The target is subunit F of an ATP synthase from Tissierellales, or possibly one domain of it, and the binder is an 80-residue minibinder.

Target sequence: MISFAISRNRDVLRGLRLSGIDGVFCKDKNDLKTNFLETKEKKNIGLIILTEPDFNEIEEEVTKVKIKNSLPLIVTIPGINGLEDKNFILKYIKDSIGLKI

Starting design: SNDDEAALAYAAFAIIAIFKAGGEEALEEQVDELDEDLLEEILDLAEDFEDEDGFIDPDVIAEFREEVRNLLEERRRRRQ

Modelled complex:
């Protein structure tokens, strides 16, 4: 089972790639939707990673997948604006509301 | 550098989220190609999440760290 990231945010994709998480860059909403619809059909991908802003942009399409209670699992993570400071990233993640993981 | 450290902290969070969502199988598959130095760094960063009050369930973090340690131990045994 492979995790795959789909995002309009290059910094997110760069950060995830450091940990071996592959992804695809999307230039706009239409690209984001197209890549999501294609990726959800790939049998070797068990998890799709979206930032919260990306999820919100294509929420209707993502929700249709989540309702099925089948693979792929959808994991949402906070978005970031640049990879400037470890402590800022950790604080932002920790201040992201009531998400217990 | 600060950029690399910040990027790695974000990646560690994402891998913990993958573990929570998909369990030990998802974690093992995700980290399989990561080298031991990177895994050690992720393990250290996961400790930073544990030190803040209740943001991530401490039990999830503890289980994550234990599983990563087990995977590192297995790799070291295979090299003997």

All structures and binding effects here are computed estimates that experiments have yet to confirm.

At the start, binder helix 1 makes much of the interface. Its Y10 lies among target V12, L16, I77, I80, I89 and I93 and hydrogen-bonds to the backbone of target P78. Binder F13 meets target P78, I93 and I101, while binder I18 rests on target I21, L47 and I49. From helix 2, E29 and Q30 hydrogen-bond to target M1 and S3, respectively. Salt bridges join binder E5 and D48 to target K86, and binder E52 to target K94.

## Design 1: A6L, A11S

A6L and A11S go in together. Predicted verdict: a large gain over the start. Where A11 only grazes the target, S11 hydrogen-bonds to target S19 and the backbone of G15, so a small hydroxyl seems to suit this spot. A6 touches target L83, D85, K86 and I89, whereas L6 keeps only I89. The binder also shifts, and Y10 loses its bond to target P78. Neither edit can take sole credit, and both carry forward.

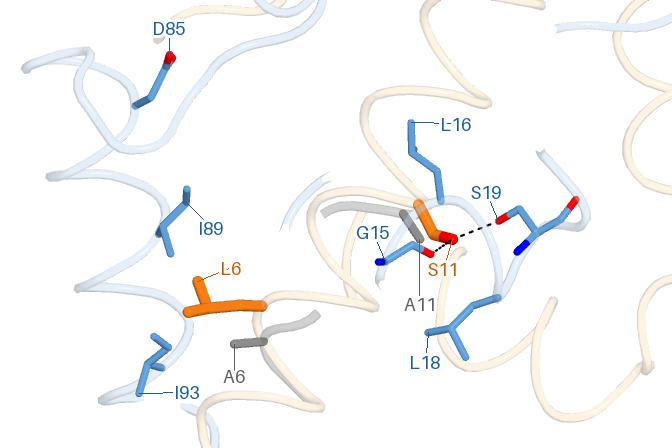
A6L and A11S near target G15, S19 and I89, with old side chains gray, new ones orange and target residues blue. Here and below, any dashes link polar atoms that lie close in one sampled model; the discussion ignores those that don't recur across predictions.

## Design 2: Y10A, F13L

Carrying Y10A and F13L, the binder is predicted to be weaker than the best design so far. The Y10 ring covers target D11, V12, I80 and I89, but alanine hardly reaches the surface. Position 13 leaves target I77 and P78 for I93, and the binder sits differently. Removing both rings probably leaves this largely nonpolar patch underfilled. The edits are dropped.

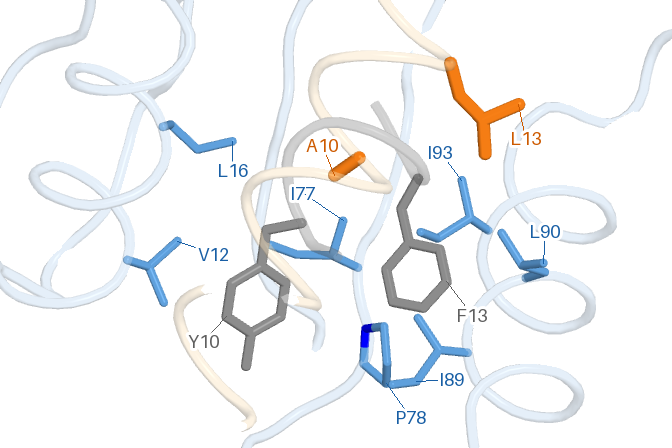
Y10A and F13L among target V12, I77, P78, I89 and I93.

## Design 3: I18V, E52Y

For I18V with E52Y, the computed effect on binding is unfavorable. V18 still touches target L47, and Y52 adds packing and a backbone hydrogen bond with target Y92, where E52 has no lasting contact. Valine may bury less surface than isoleucine, but the contacts do not explain the loss. Neither edit is kept.

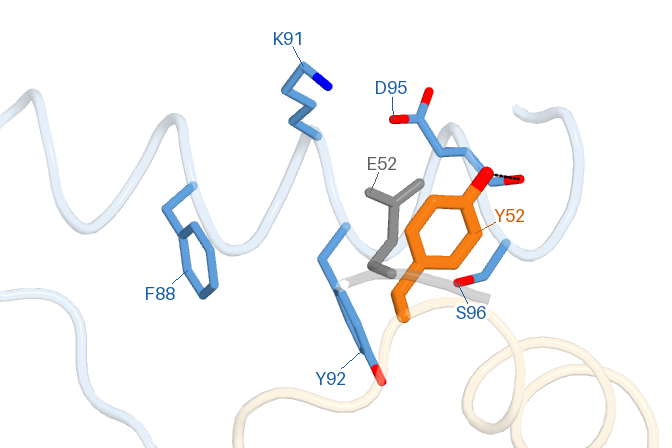
E52Y beside target F88, K91 and Y92.

## Design 4: D48R, D53E

Modelled binding after D48R and D53E is on par with that of the best design so far. The longer R48 reaches target S96, while loop position 53 stays clear of the target with either acid. The added contact apparently counts for little, and the pair is left out.

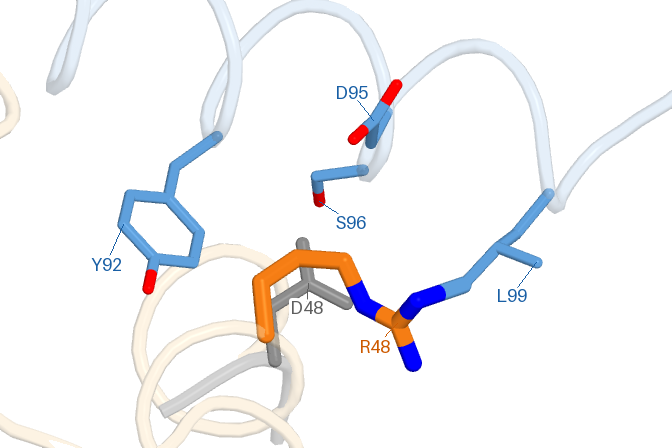
D48R near target Y92, D95 and S96.

## Design 5: I15L, E52H

Next come I15L and E52H. Predicted verdict: a gain. L15 lies against target S19 just as isoleucine does, and H52 brushes target Y92, which E52 does not engage. Elsewhere, binder N2 gains a hydrogen bond to target K94 and binder L6 leaves target I89. These modest changes single out no cause. Both edits join A6L and A11S in the best design so far.

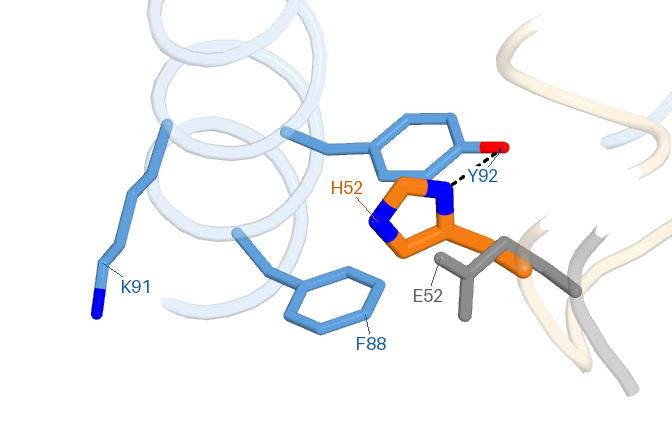
E52H with target F88, K91 and Y92.

## Design 6: Y10Q, L34N, D48H

With Y10Q, L34N and D48H, the binder is expected to be much weaker than the best design so far. Position 10 exchanges target D11, V12 and I80 for L83, N34 loses leucine's contact with target S19, and position 48 moves from target S96 to I93. Replacing two packing side chains with polar amides is a plausible cause, though their shares are unknown. All three edits are discarded.

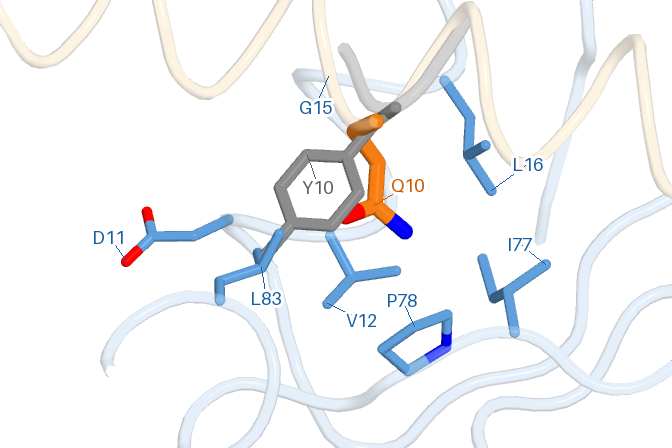
Y10Q with target D11, V12, P78 and L83.

## Design 7: L6R, L45K

The predicted effect of L6R and L45K is strongly unfavorable. In the best design so far, L6 now nestles against target I80, K86 and L90. R6 instead forms a salt bridge with target D11, K45 loses leucine's light touch on target I93, and the binder shifts. The new charge pair seems a poor trade for nonpolar packing, and both leucines stay.

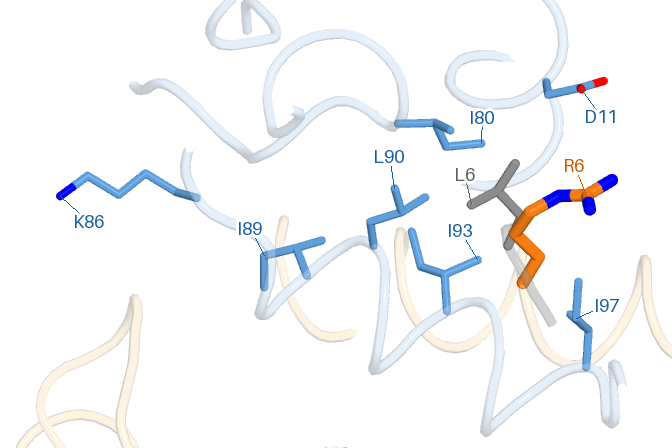
L6R among target D11, I80, K86 and L90.

## Design 8: L6W, A14I

Predicted binding after L6W and A14I is far worse than that of the best design so far. Before the edits, L6 contacts target I80, K86 and L90, and A14 sits on target L16. Afterward the binder cannot be placed reliably, so new contacts cannot be read. Either larger side chain might crowd the interface, and neither is retained.

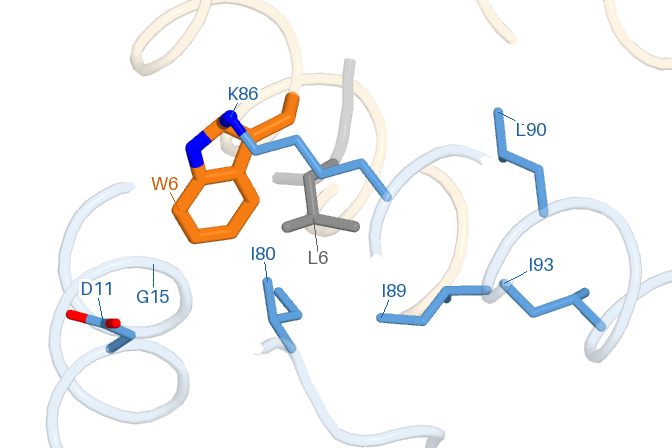
L6W with target I80, K86, L90 and I93.

## Design 9: E5I, E41N

This design pairs E5I with E41N. Computed verdict: neutral. E5 skims target L90, I93 and K94, and I5 settles more fully onto them, while position 41 makes no stable contact either way. Isoleucine looks suited to that surface, but the pair shows no net benefit and is not carried forward.

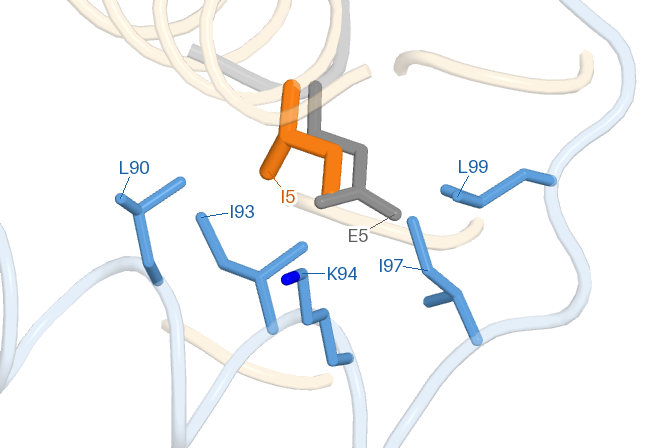
E5I facing target L90, I93 and K94.

## Design 10: L6D, F13I

Carrying L6D and F13I, the binder is predicted to be far weaker than the best design so far. D6 gives up leucine's contacts with target I80, K86 and L90. I13 keeps target I77 but loses P78, and binder A17 comes off target V75. A short acid by a hydrophobic patch and the loss of a flat ring could both contribute. The edits are dropped.

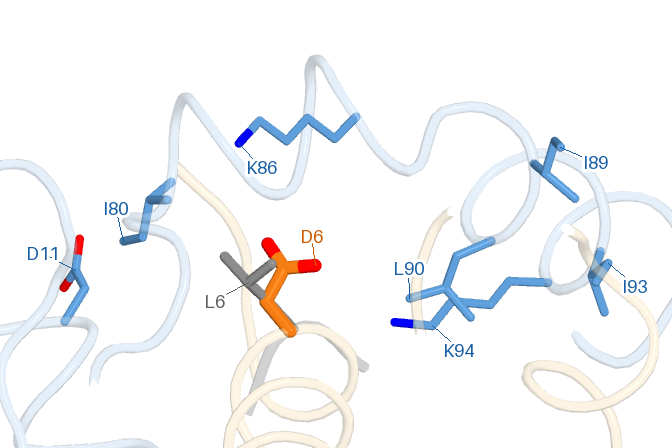
L6D near target I80, K86 and L90.

## Design 11: Y10F, F49Y

For Y10F with F49Y, the modelled effect on binding is strongly unfavorable. Without its hydroxyl, position 10 keeps target V12 and I80 but loses D11. With an added hydroxyl, position 49 no longer rests on target Y92. Binder N2 also lets go of target L90 and K94. This design alone cannot show which edit matters more, and the pair is set aside.

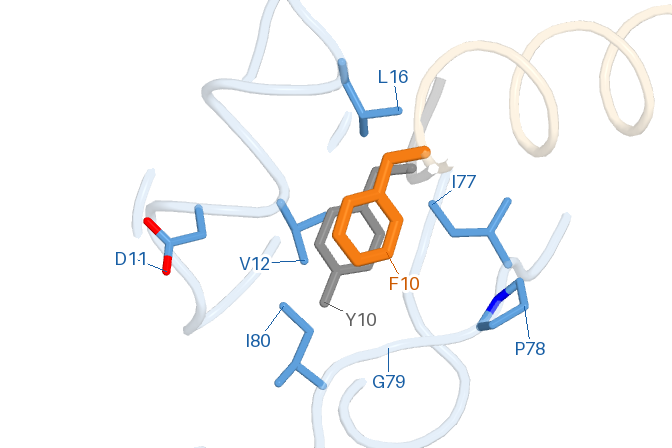
Y10F beside target D11, V12 and I80.

## Design 12: A14M, L45W

Computed binding after A14M and L45W falls far below that of the best design so far. The edits enlarge A14, which lies on target L16, and L45, which grazes target I93. No dependable binding arrangement emerges. As with A14I, the result suggests little spare room at position 14, although each of those designs also introduces a tryptophan. Neither edit is kept.

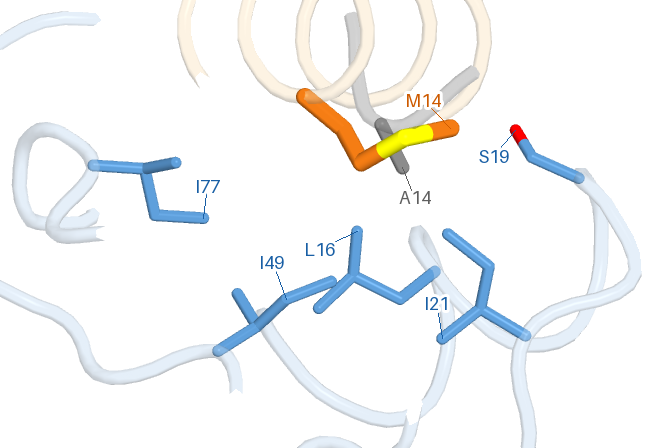
A14M with target L16, S19, I21, I49 and I77.

## Design 13: E5I, Y10F, G54I

E5I, Y10F and G54I go in together. Predicted verdict: a gain. I5 turns light contact with target L90, I93 and K94 into closer packing, and F10 holds target V12 and I80 while releasing D11. Position 54 stays off the target, but neighboring F55 gains target I77 and leaves F88 and I89, perhaps because replacing glycine reshapes the loop. Binder F49 loses target Y92.

E5I also appears in a neutral design and Y10F in a much poorer one, so the accompanying edits matter. F49Y now looks the likelier cause of the loss in design 11. All three edits enter the best design so far.

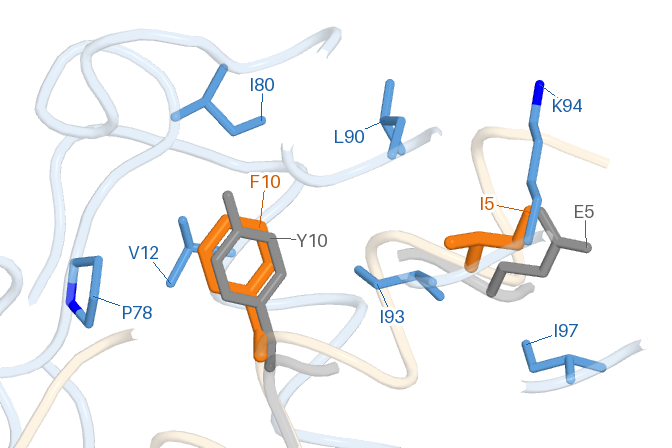
Y10F and E5I with target V12, I80, L90, I93 and K94.

## Design 14: I5D, F10L

With I5D and F10L, the binder is expected to be weaker than the best design so far. D5 retains target I93 but loses L90 and K94. L10 only skims the area around target V12, without the ring's packing against V12 and I80. Both changes probably reduce nonpolar burial, and both are discarded.

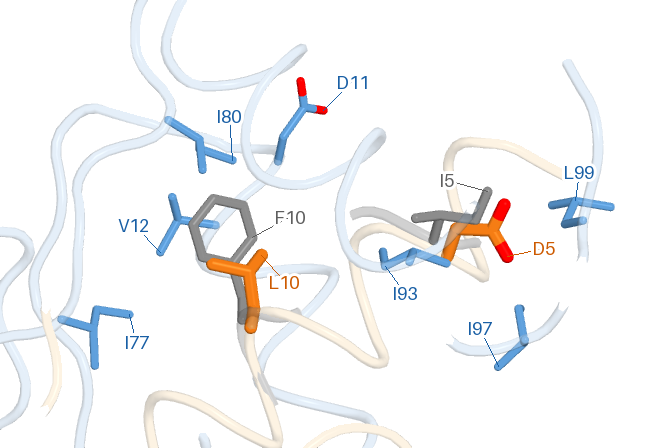
F10L and I5D near target V12, I80 and I93.

## Design 15: F13R, H52F

The predicted effect of F13R and H52F is strongly unfavorable. R13 replaces ring packing on target I77 and P78 with a hydrogen bond to the P78 backbone, while F52 lies on target Y92 as H52 now does. Binder A17 and F55 lose target V75 and I77, respectively. New salt bridges elsewhere, to target R14 and K100, do not compensate. Charge at a hydrophobic site is the likelier problem, and neither edit stays.

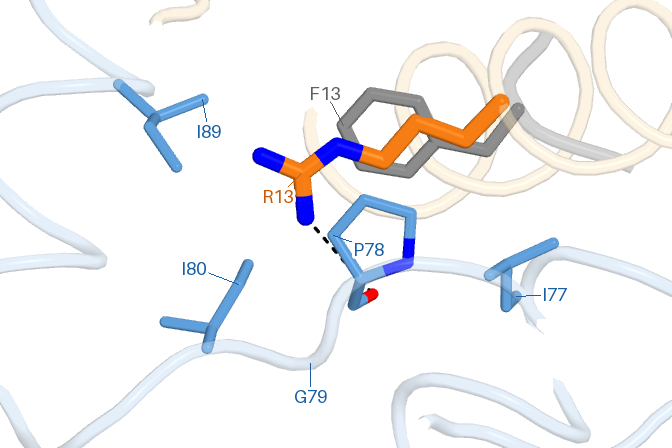
F13R beside target I77, P78 and I80.

## Design 16: N2Y, L38V, F55V

Modelled binding after N2Y, L38V and F55V is far worse than that of the best design so far. Y2 trades a hydrogen bond to target K94 for contact with L90. V38 scarcely reaches target L18, which leucine covers, and V55 keeps target P78 but loses I77. The valines may be too short, and the lost bond may add to the cost. The edits are dropped.

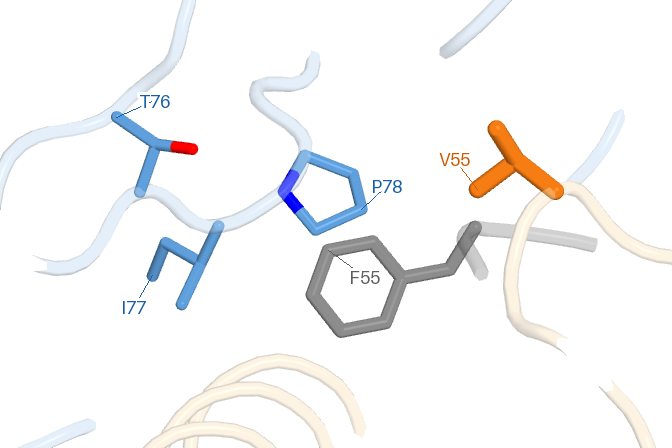
F55V next to target T76, I77 and P78.

## Design 17: F13Y, A17T

This design combines F13Y and A17T. Predicted verdict: a large loss. Beforehand, F13 lies on target I77 and P78, and A17 on target V75. The edited binder has no trustworthy placement to compare. Each edit adds bulk and a hydroxyl at a nonpolar contact, which may be the reason. Neither is retained.

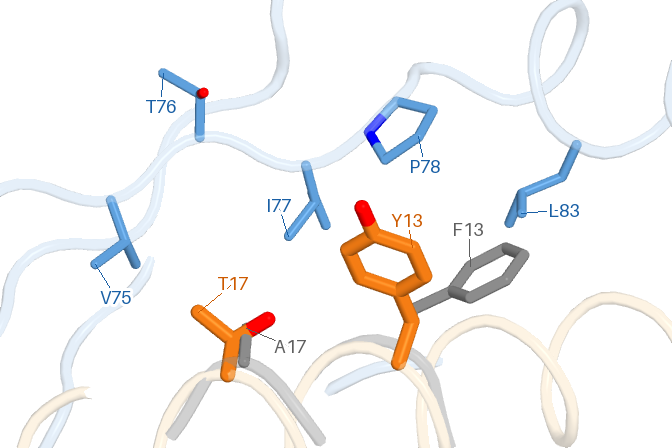
F13Y and A17T with target V75, I77 and P78.

## The best design overall

Design 13 is the best overall, carrying E5I, A6L, Y10F, A11S, I15L, E52H and G54I. It is predicted to bind far better than the start, and its interface is modelled with confidence.

Final sequence: SNDDILALAFSAFALIAIFKAGGEEALEEQVDELDEDLLEEILDLAEDFEDHDIFIDPDVIAEFREEVRNLLEERRRRRQ

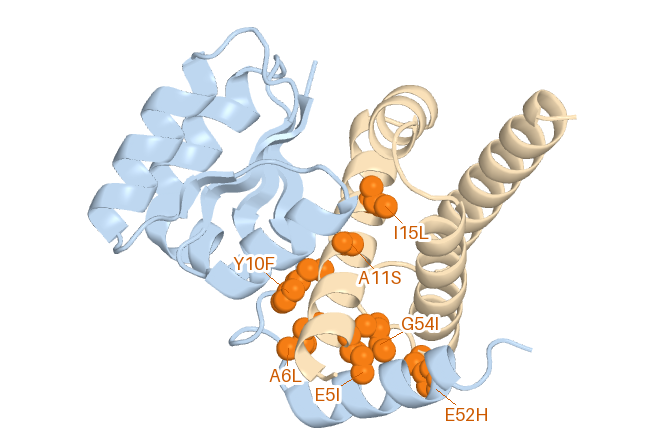
The whole final complex, with the target pale blue, the binder pale orange and side chains that differ from the start as orange spheres.

## What this target wants

The predictions favor a mostly hydrophobic face on binder helix 1, though edits always come in groups and each preference is an inference. That face has isoleucine at 5 against target L90, I93 and K94, and leucine at 6 against target I80 and L90. It has an aromatic ring at 10 over target V12 and I80, and phenylalanine at 13 on target I77 and P78. Small residues complete it: serine at 11 to hydrogen-bond with target G15 and S19, and alanine at 14 and 17.

Around this face, the favored design keeps binder L15 and L34 on target S19, binder I18 on target L47 and I49, binder L38 on target L18, binder H52 on target Y92, and binder F55 on target I77 and P78. Polar binder residues N2, E29, Q30 and D48 supply further hydrogen bonds.

The predictions argue against charge at 6 or 13, removing the rings at 10, 13 or 55, and extra bulk at 14. Tryptophan at 6 or 45 and added hydroxyls at 13, 17 or 49 also appear only in much poorer designs. In these models, a new salt bridge does not make up for lost hydrophobic packing.